# A nanobody against a BolA/IbaG family protein

The only tyrosine in this target sits on a helix, flanked by polar, charged and hydrophobic side chains. The target is a BolA/IbaG family iron-sulfur metabolism protein from Gammaproteobacteria, and the binder is a 122-residue nanobody. All structures and outcomes here were computed, and none was confirmed by experiment.

Target: MDLAQLEAEMRSVLDAETVELQQDGNRLTVRVIAACFVGLNRVKRQQKVYAFLNDFIADGTLHAVSIKALAPEESI

Starting nanobody: QVQLVESGGGLVQAGGSLRLSCAASGSTISDYDMGWYRQAPGKQRELVAVILTNGYKLYADSVEGRSTISSDNAKNTVYLQLSSLKPEDTAVYYCNAEKLPIRLGGPPEEYWGQGTQVTVSS

Computed backbone of the complex, before any changes:
């Protein structure tokens, strides 16, 4: 799994102002700040982030994912 | 081109249980994030639960611990089991199939059923 490539894809597709990825073995922590999360509840935000990770979860690269997906006004 | 048909709604007493079914045709459900939404009169449609293409299940806070989403790929059908029903669960429940094209761009694919009414009496 190429974290720099994944970060760039997430930033581009979500038009995100912040993307922070930290991998510890098969665990990934994701912090994303993007306007596309405005008006979305927790489940919809998680669904959007998981869309980038599905292949890595399916092939066993990732076993645990922690997601913090925020609208810009929520990042203060 | 994906058609979704909900069933299993009806009138149920508070504290009761109901199993909703969503039969899909025109495509394989394993290719989609399959979800259940509901809309009460005068309210916005809200997500209840979704089963992702990777098998993960996500639930809205309002139904967590009282609902189970599942799929049967052989029958091309998705289920929502609701338990400990409350009057505030009264709504039309809609099945949804969604594909979010991350690497190719473009608009997401999205299909909806016609809905099935769930009414919870006290």
């Amino acid at each position: 799994m190429d974290l720099a490539q994944l970060e760039a894809e997430m930033r581009s597709v979500l038009d995100a102002e912040t993307v922070e990825l930290q991998q510890d073995g098969n665990r990934l922590t994701v912090r994303v700040i993007a306007a596309c999360f405005v008006g979305l509840n927790r489940v919809k935000r998680q669904q959007k982030v998981y869309a980038f990770l599905n292949d890595f979860i399916a092939d066993g690269t990732l076993h645990a994912v922690s997601i913090k997906a925020l609208a810009p006004e929520e990042s203060i | 081109q994906v058609q979704l048909v909900e069933s299993g709604g009806g009138l149920v007493q508070a504290g009761g249980s109901l199993r909703l079914s969503c039969a899909a045709s025109g495509s394989t459900i394993s290719d989609y994030d399959m979800g259940w939404y509901r809309q009460a009169p005068g309210k916005q449609r809200e997500l209840v639960a979704v089963i992702l293409t990777n098998g993960y299940k996500l639930y809205a806070d309002s139904v967590e611990g009282r609902s189970t989403i599942s799929s049967d790929n052989a029958k091309n059908t998705v289920y929502l089991q609701l338990s400990s029903l409350k009057p505030e669960d009264t709504a039309v429940y809609y099945c949804n199939a969604e594909k979010l094209p991350i690497r190719l761009g473009g608009p997401p694919e999205e299909y909806w059923g016609q809905g099935t009414q769930v009414t919870v009496s006290s």

Numbering is sequential along each chain, rather than by an antibody scheme. Every change is to the binder.

## CDR2 and the target's central helix

The starting nanobody had no reliable pose, so its old contacts could not be assigned. The first design combined N54V and Y59R in CDR2 with I102L in CDR3. The model expected binding to rise sharply, and this became the running best. V54 packed on target N54 and I57, R59 made a backbone hydrogen bond to target R42, and L102 lay against target A51 and F52. Better hydrophobic fit may have helped, but this design alone could not apportion credit.

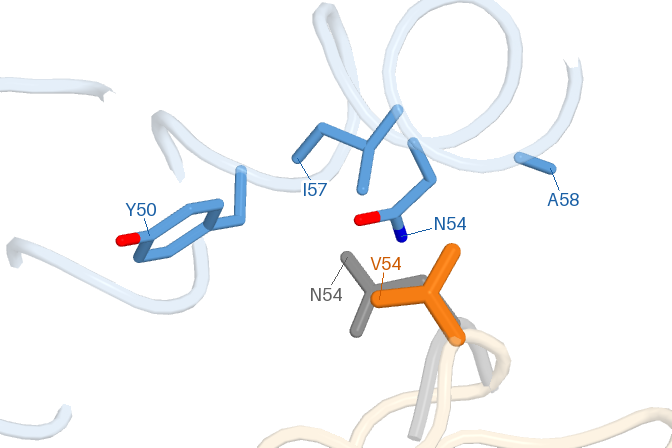
N54V beside target Y50, N54, I57 and A58, with the old side chain gray, the new one orange and target residues blue. The close-ups each come from a single predicted structure, whose polar contacts are dashed; a bond that most other predictions lack is treated as absent in the text.

L52V shortened a CDR2 leucine that rested on target Y50. Its predicted affinity fell steeply, and no convincing pose remained. Valine branches close to the backbone and probably could not reach the ring as leucine had.

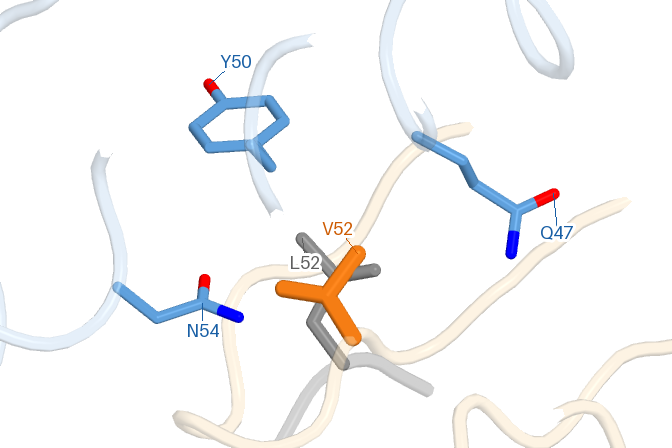
L52V with target Q47, Y50 and N54.

V54S put a small polar residue where valine had touched target N54 and I57. This variant was dropped, with much weaker predicted binding. The model could no longer place it reliably, suggesting that the nonpolar contact with I57 mattered.

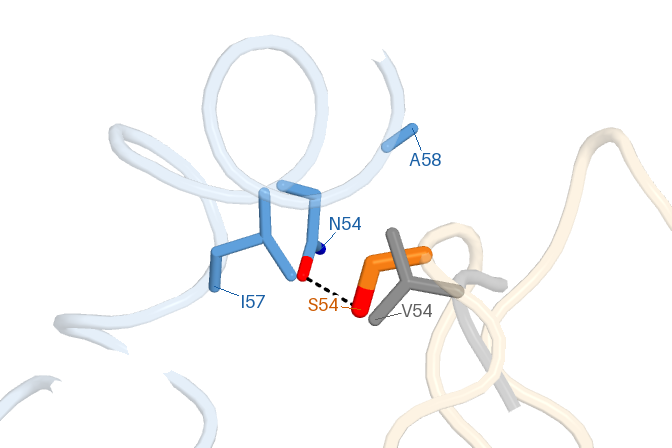
V54S with target N54, I57 and A58.

## Toward target R42

R59Y restored the original tyrosine in place of the arginine with the backbone hydrogen bond to target R42. It was predicted to bind better and became the running best. Y59 kept that bond, so the contacts did not explain the gain, though removing a positive charge near R42 may have helped.

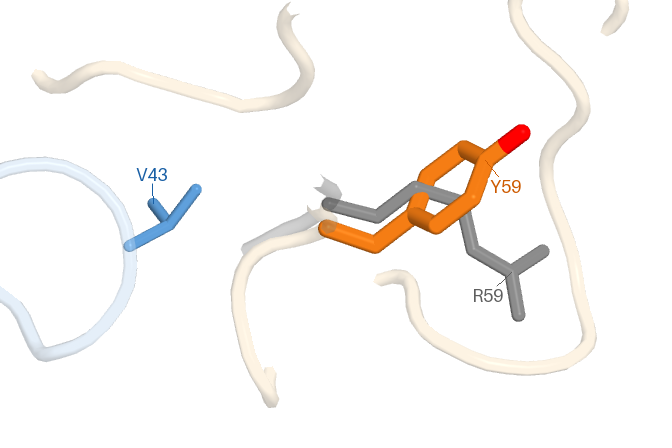
R59Y with target V43.

Y59A then removed the ring from that same hydrogen-bonding residue. Against the running best, the prediction was a tie, and Y59 stayed. A59 only grazed target V43. The ring apparently added little, which fit the idea that shedding arginine had been the useful step.

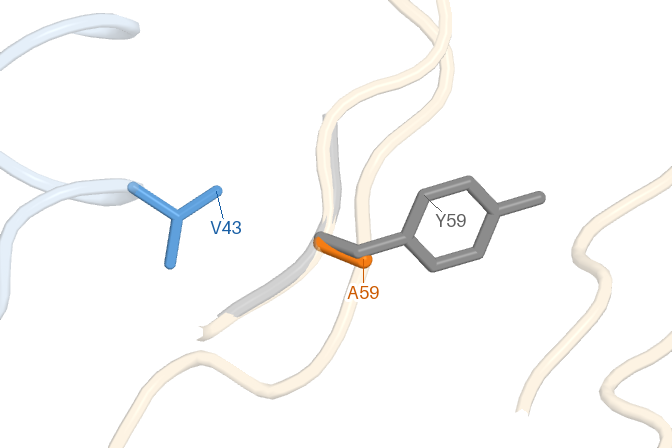
Y59A with target V43.

## Target E9 and the Y50 patch

R103N replaced a CDR3 arginine that packed against target E9 and formed a salt bridge with it. The model expected binding to fall a long way and found no dependable pose. Short, neutral asparagine presumably could not serve this acidic patch.

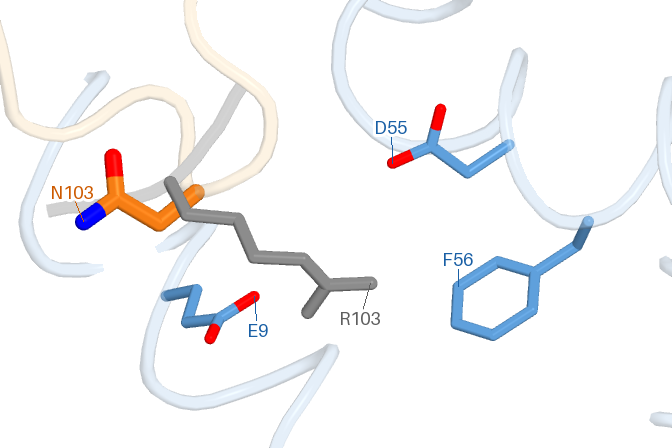
R103N overlaid on the earlier pose, with target E9, D55 and F56.

L52V came up again, now with Y59 present and leucine still resting on target Y50. Predicted affinity again dropped heavily. The pose dissolved as before, so the need for leucine's reach seemed independent of the residue at 59.

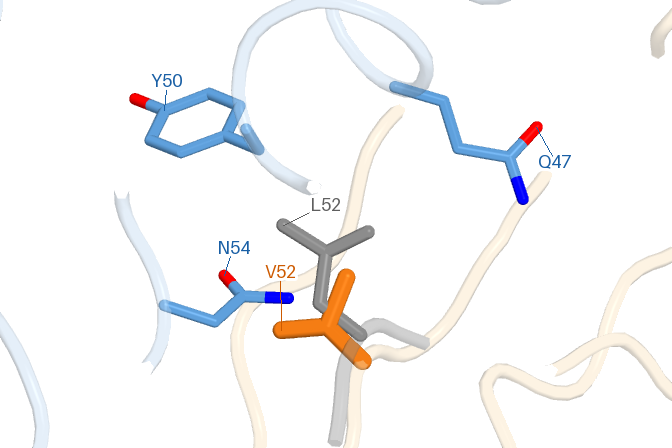
L52V overlaid on the earlier pose, with target Q47, Y50 and N54.

L52G removed that Y50-facing side chain altogether. It was discarded, with far poorer modelled binding. G52 made no consistent contact. Binder V50 picked up target V43 and Q47, but binder L47 lost its backbone hydrogen bond to target N41, Y56 left target I57, and L100 left target Q47. Leucine had probably helped seat the whole interface.

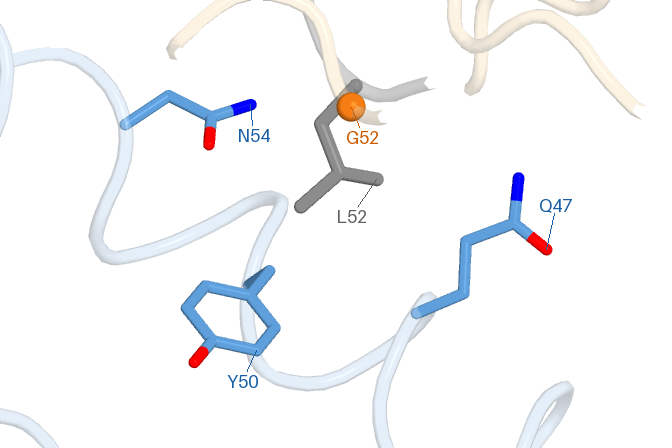
L52G with target Q47, Y50 and N54.

Y56I swapped out a CDR2 tyrosine lying against target Y50 and I57. This one was predicted to bind better and became the running best. I56 touched the same pair, so the contacts did not explain the difference, though a compact aliphatic group may have fitted more comfortably.

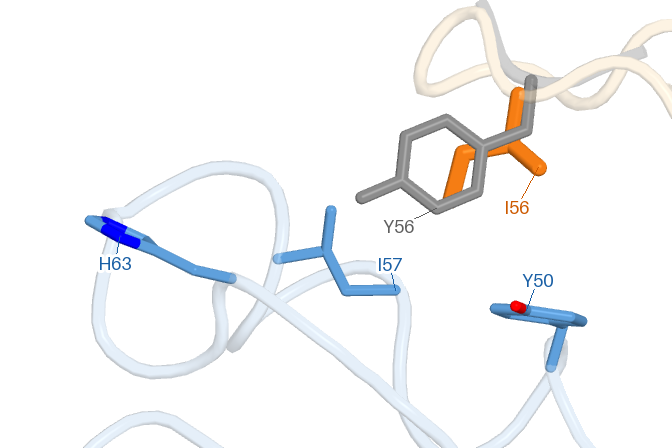
Y56I with target Y50, I57 and H63.

## CDR3 and the CDR1 contact

I56Y, P101W and R103H came together. I56 had packed on target Y50 and I57, while P101 had brushed target V13. R103 had lain against target E9 and F56, forming salt bridges with E9 and D55. The predicted advantage went to the running best by a wide margin, and the variant had no trustworthy pose. It undid an earlier gain, added bulk and largely removed a positive charge, and any of these could have contributed.

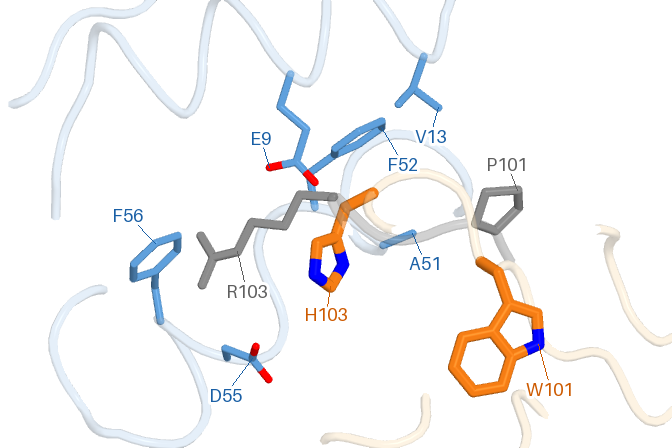
R103H and P101W with target E9, V13, A51, F52, D55 and F56.

L102A trimmed a CDR3 leucine that at this point packed on target A51. The model expected binding to rise, and this became the running best. A102 touched both A51 and F52, although binder L100 lost its contact with A51. The smaller side chain probably let the loop settle closer to the helix.

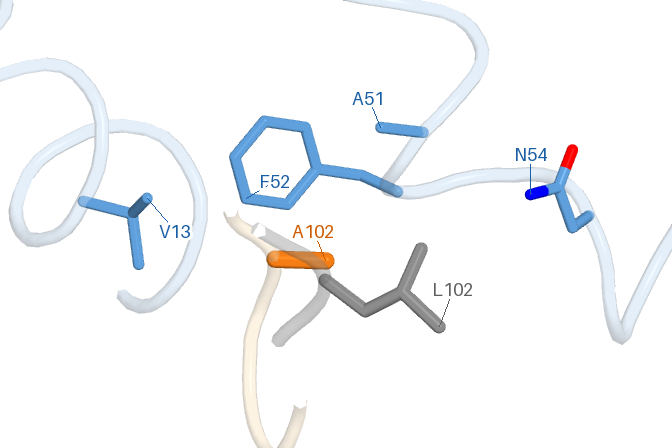
L102A with target V13, A51, F52 and N54.

D33N neutralized a CDR1 aspartate hydrogen-bonded to target Q47. Predicted affinity fell sharply. N33 scarcely reached Q47. Binder V50 gained target Q47 and L58 gained target V43, but binder L47 lost target N41 and K44, and L100 lost target K48. Carboxylate is the stronger hydrogen-bond acceptor, and its charge may also have suited the nearby target lysines.

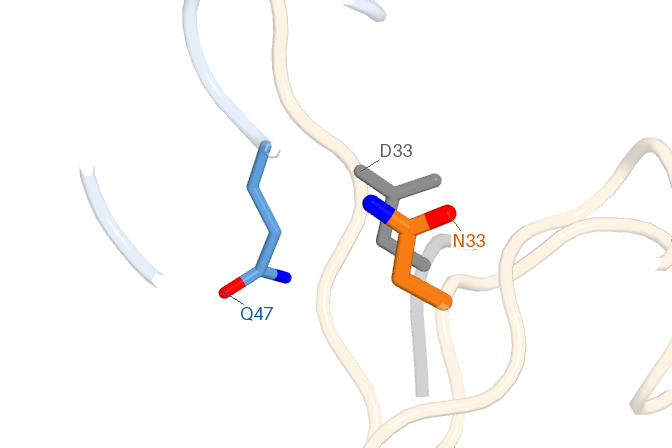
D33N with target Q47.

R103K exchanged the arginine packed on target E9 for another cation. The prediction showed no gain and no loss, so R103 stayed. K103 only skimmed target V13, while binder L104 began packing there. Since lysine was tolerated and asparagine was not, length or positive charge seemed more important than a particular contact with E9.

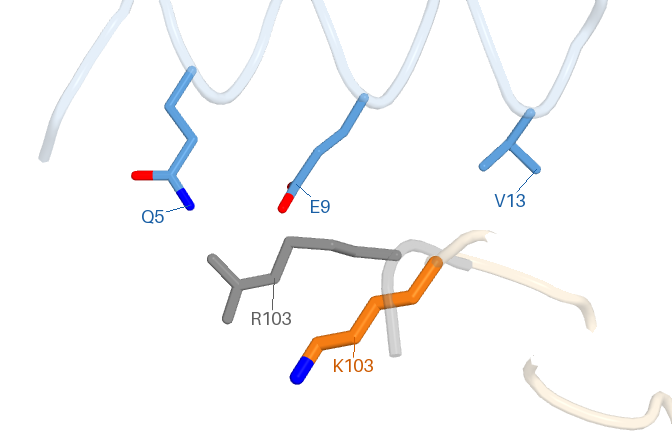
R103K with target Q5, E9 and V13.

D33Q, L58I and R103H together altered the hydrogen bond to target Q47, the packing on target Q46 and Y50, and the contact with target E9, respectively. This combination was predicted to bind much worse and had no settled pose. Losing the charges at 33 and 103 fit earlier results, but no single change could be blamed.

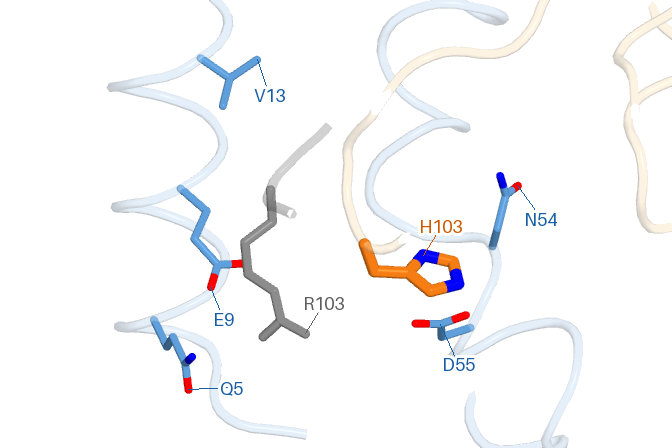
R103H overlaid on the earlier pose, with target Q5, E9, V13, N54 and D55.

## The CDR2 turn and the surface around target Q46

T53P replaced a CDR2 threonine that lightly touched target N54. The predicted advantage went to the running best. P53 touched N54 just as lightly. Binder V50, V54 and L58 gained target Q47, A58 and V43, respectively, while binder L47 lost its bond to target N41 and I56 left target I57. Proline's rigid backbone may have shifted the loop.

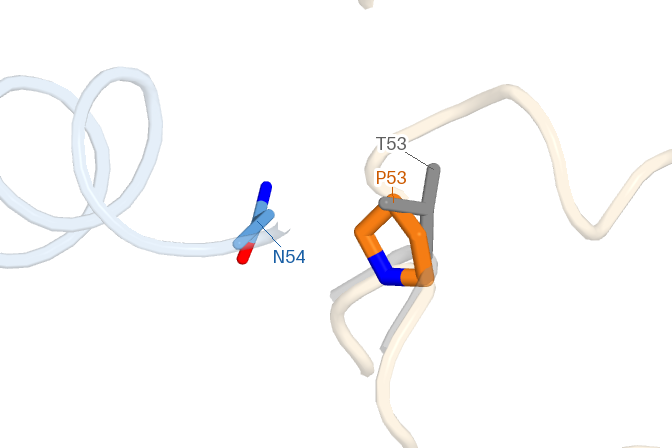
T53P with target N54.

L58N put an amide where leucine had packed on target Q46 and Y50. The model expected binding to fall severely and could not settle on a pose. Covering the tyrosine ring and the carbon stem of glutamine likely called for a nonpolar side chain.

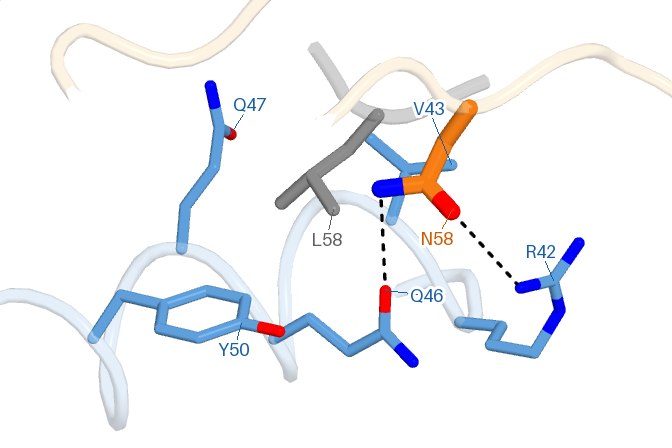
L58N overlaid on the earlier pose, with target R42, V43, Q46, Q47 and Y50.

T53S, L58F and L100F were combined. T53 had grazed target N54, L58 had packed on target Q46 and Y50, and L100 on target Q47 and K48. Predicted affinity fell. S53 hydrogen-bonded to target N54, F58 traded Y50 for V43, F100 added K44, and binder L104 reached target S12. However, binder L47 lost target N41 and K44, and I56 lost target I57. The larger rings may have nudged the binder off its seat, though the changes were not separated.

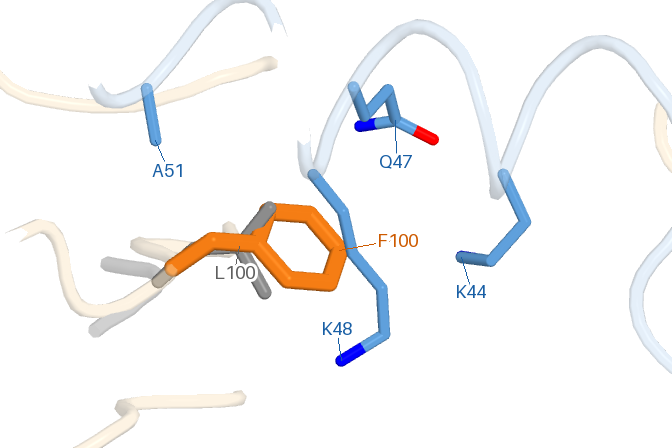
L100F with target K44, Q47, K48 and A51.

## What the target wants

The overall best was the design that introduced L102A. It differed from the start by N54V, Y56I and I102A, with a confidently modelled interface and far stronger predicted binding.

Final nanobody: QVQLVESGGGLVQAGGSLRLSCAASGSTISDYDMGWYRQAPGKQRELVAVILTVGIKLYADSVEGRSTISSDNAKNTVYLQLSSLKPEDTAVYYCNAEKLPARLGGPPEEYWGQGTQVTVSS

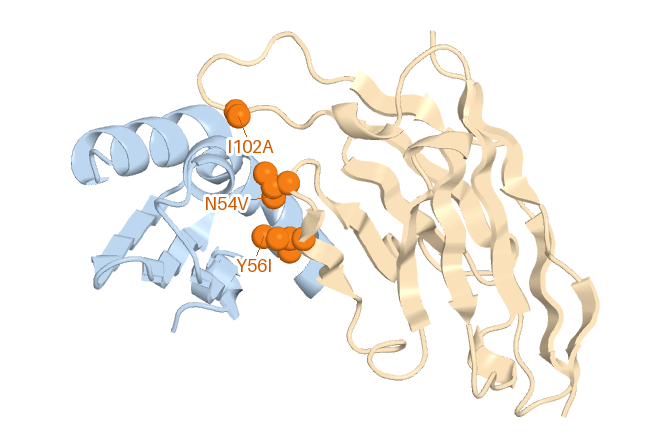
The whole final complex, with the target pale blue, the binder pale orange and side chains that differ from the start as orange spheres.

The predictions favor an aliphatic CDR2 face, with binder L52, I56 and L58 around target Y50, and V54 and I56 on target I57. In CDR3, they favor small A102 against target A51 and F52, and a long cation at 103 near target E9. Binder L100 packed on target Q47 and K48, while position 59 accepted tyrosine or alanine.

Acidic and polar groups completed the modelled interface. Binder D33 hydrogen-bonded to target Q47. Binder D61 and E64 formed salt bridges with target R42, while E98 and Y37 engaged target K44. Binder L47 bonded to target N41 and packed on V43 and K44. Of these positions, only 33 was varied, and the predictions favor its aspartate.

They argue against shortening L52, making 54 or 58 polar, neutralizing 33 or 103, and placing proline at 53 or arginine at 59. Several variants gained contacts yet lost predicted affinity, so the model appears to favor keeping the binder seated over simply touching more of the target.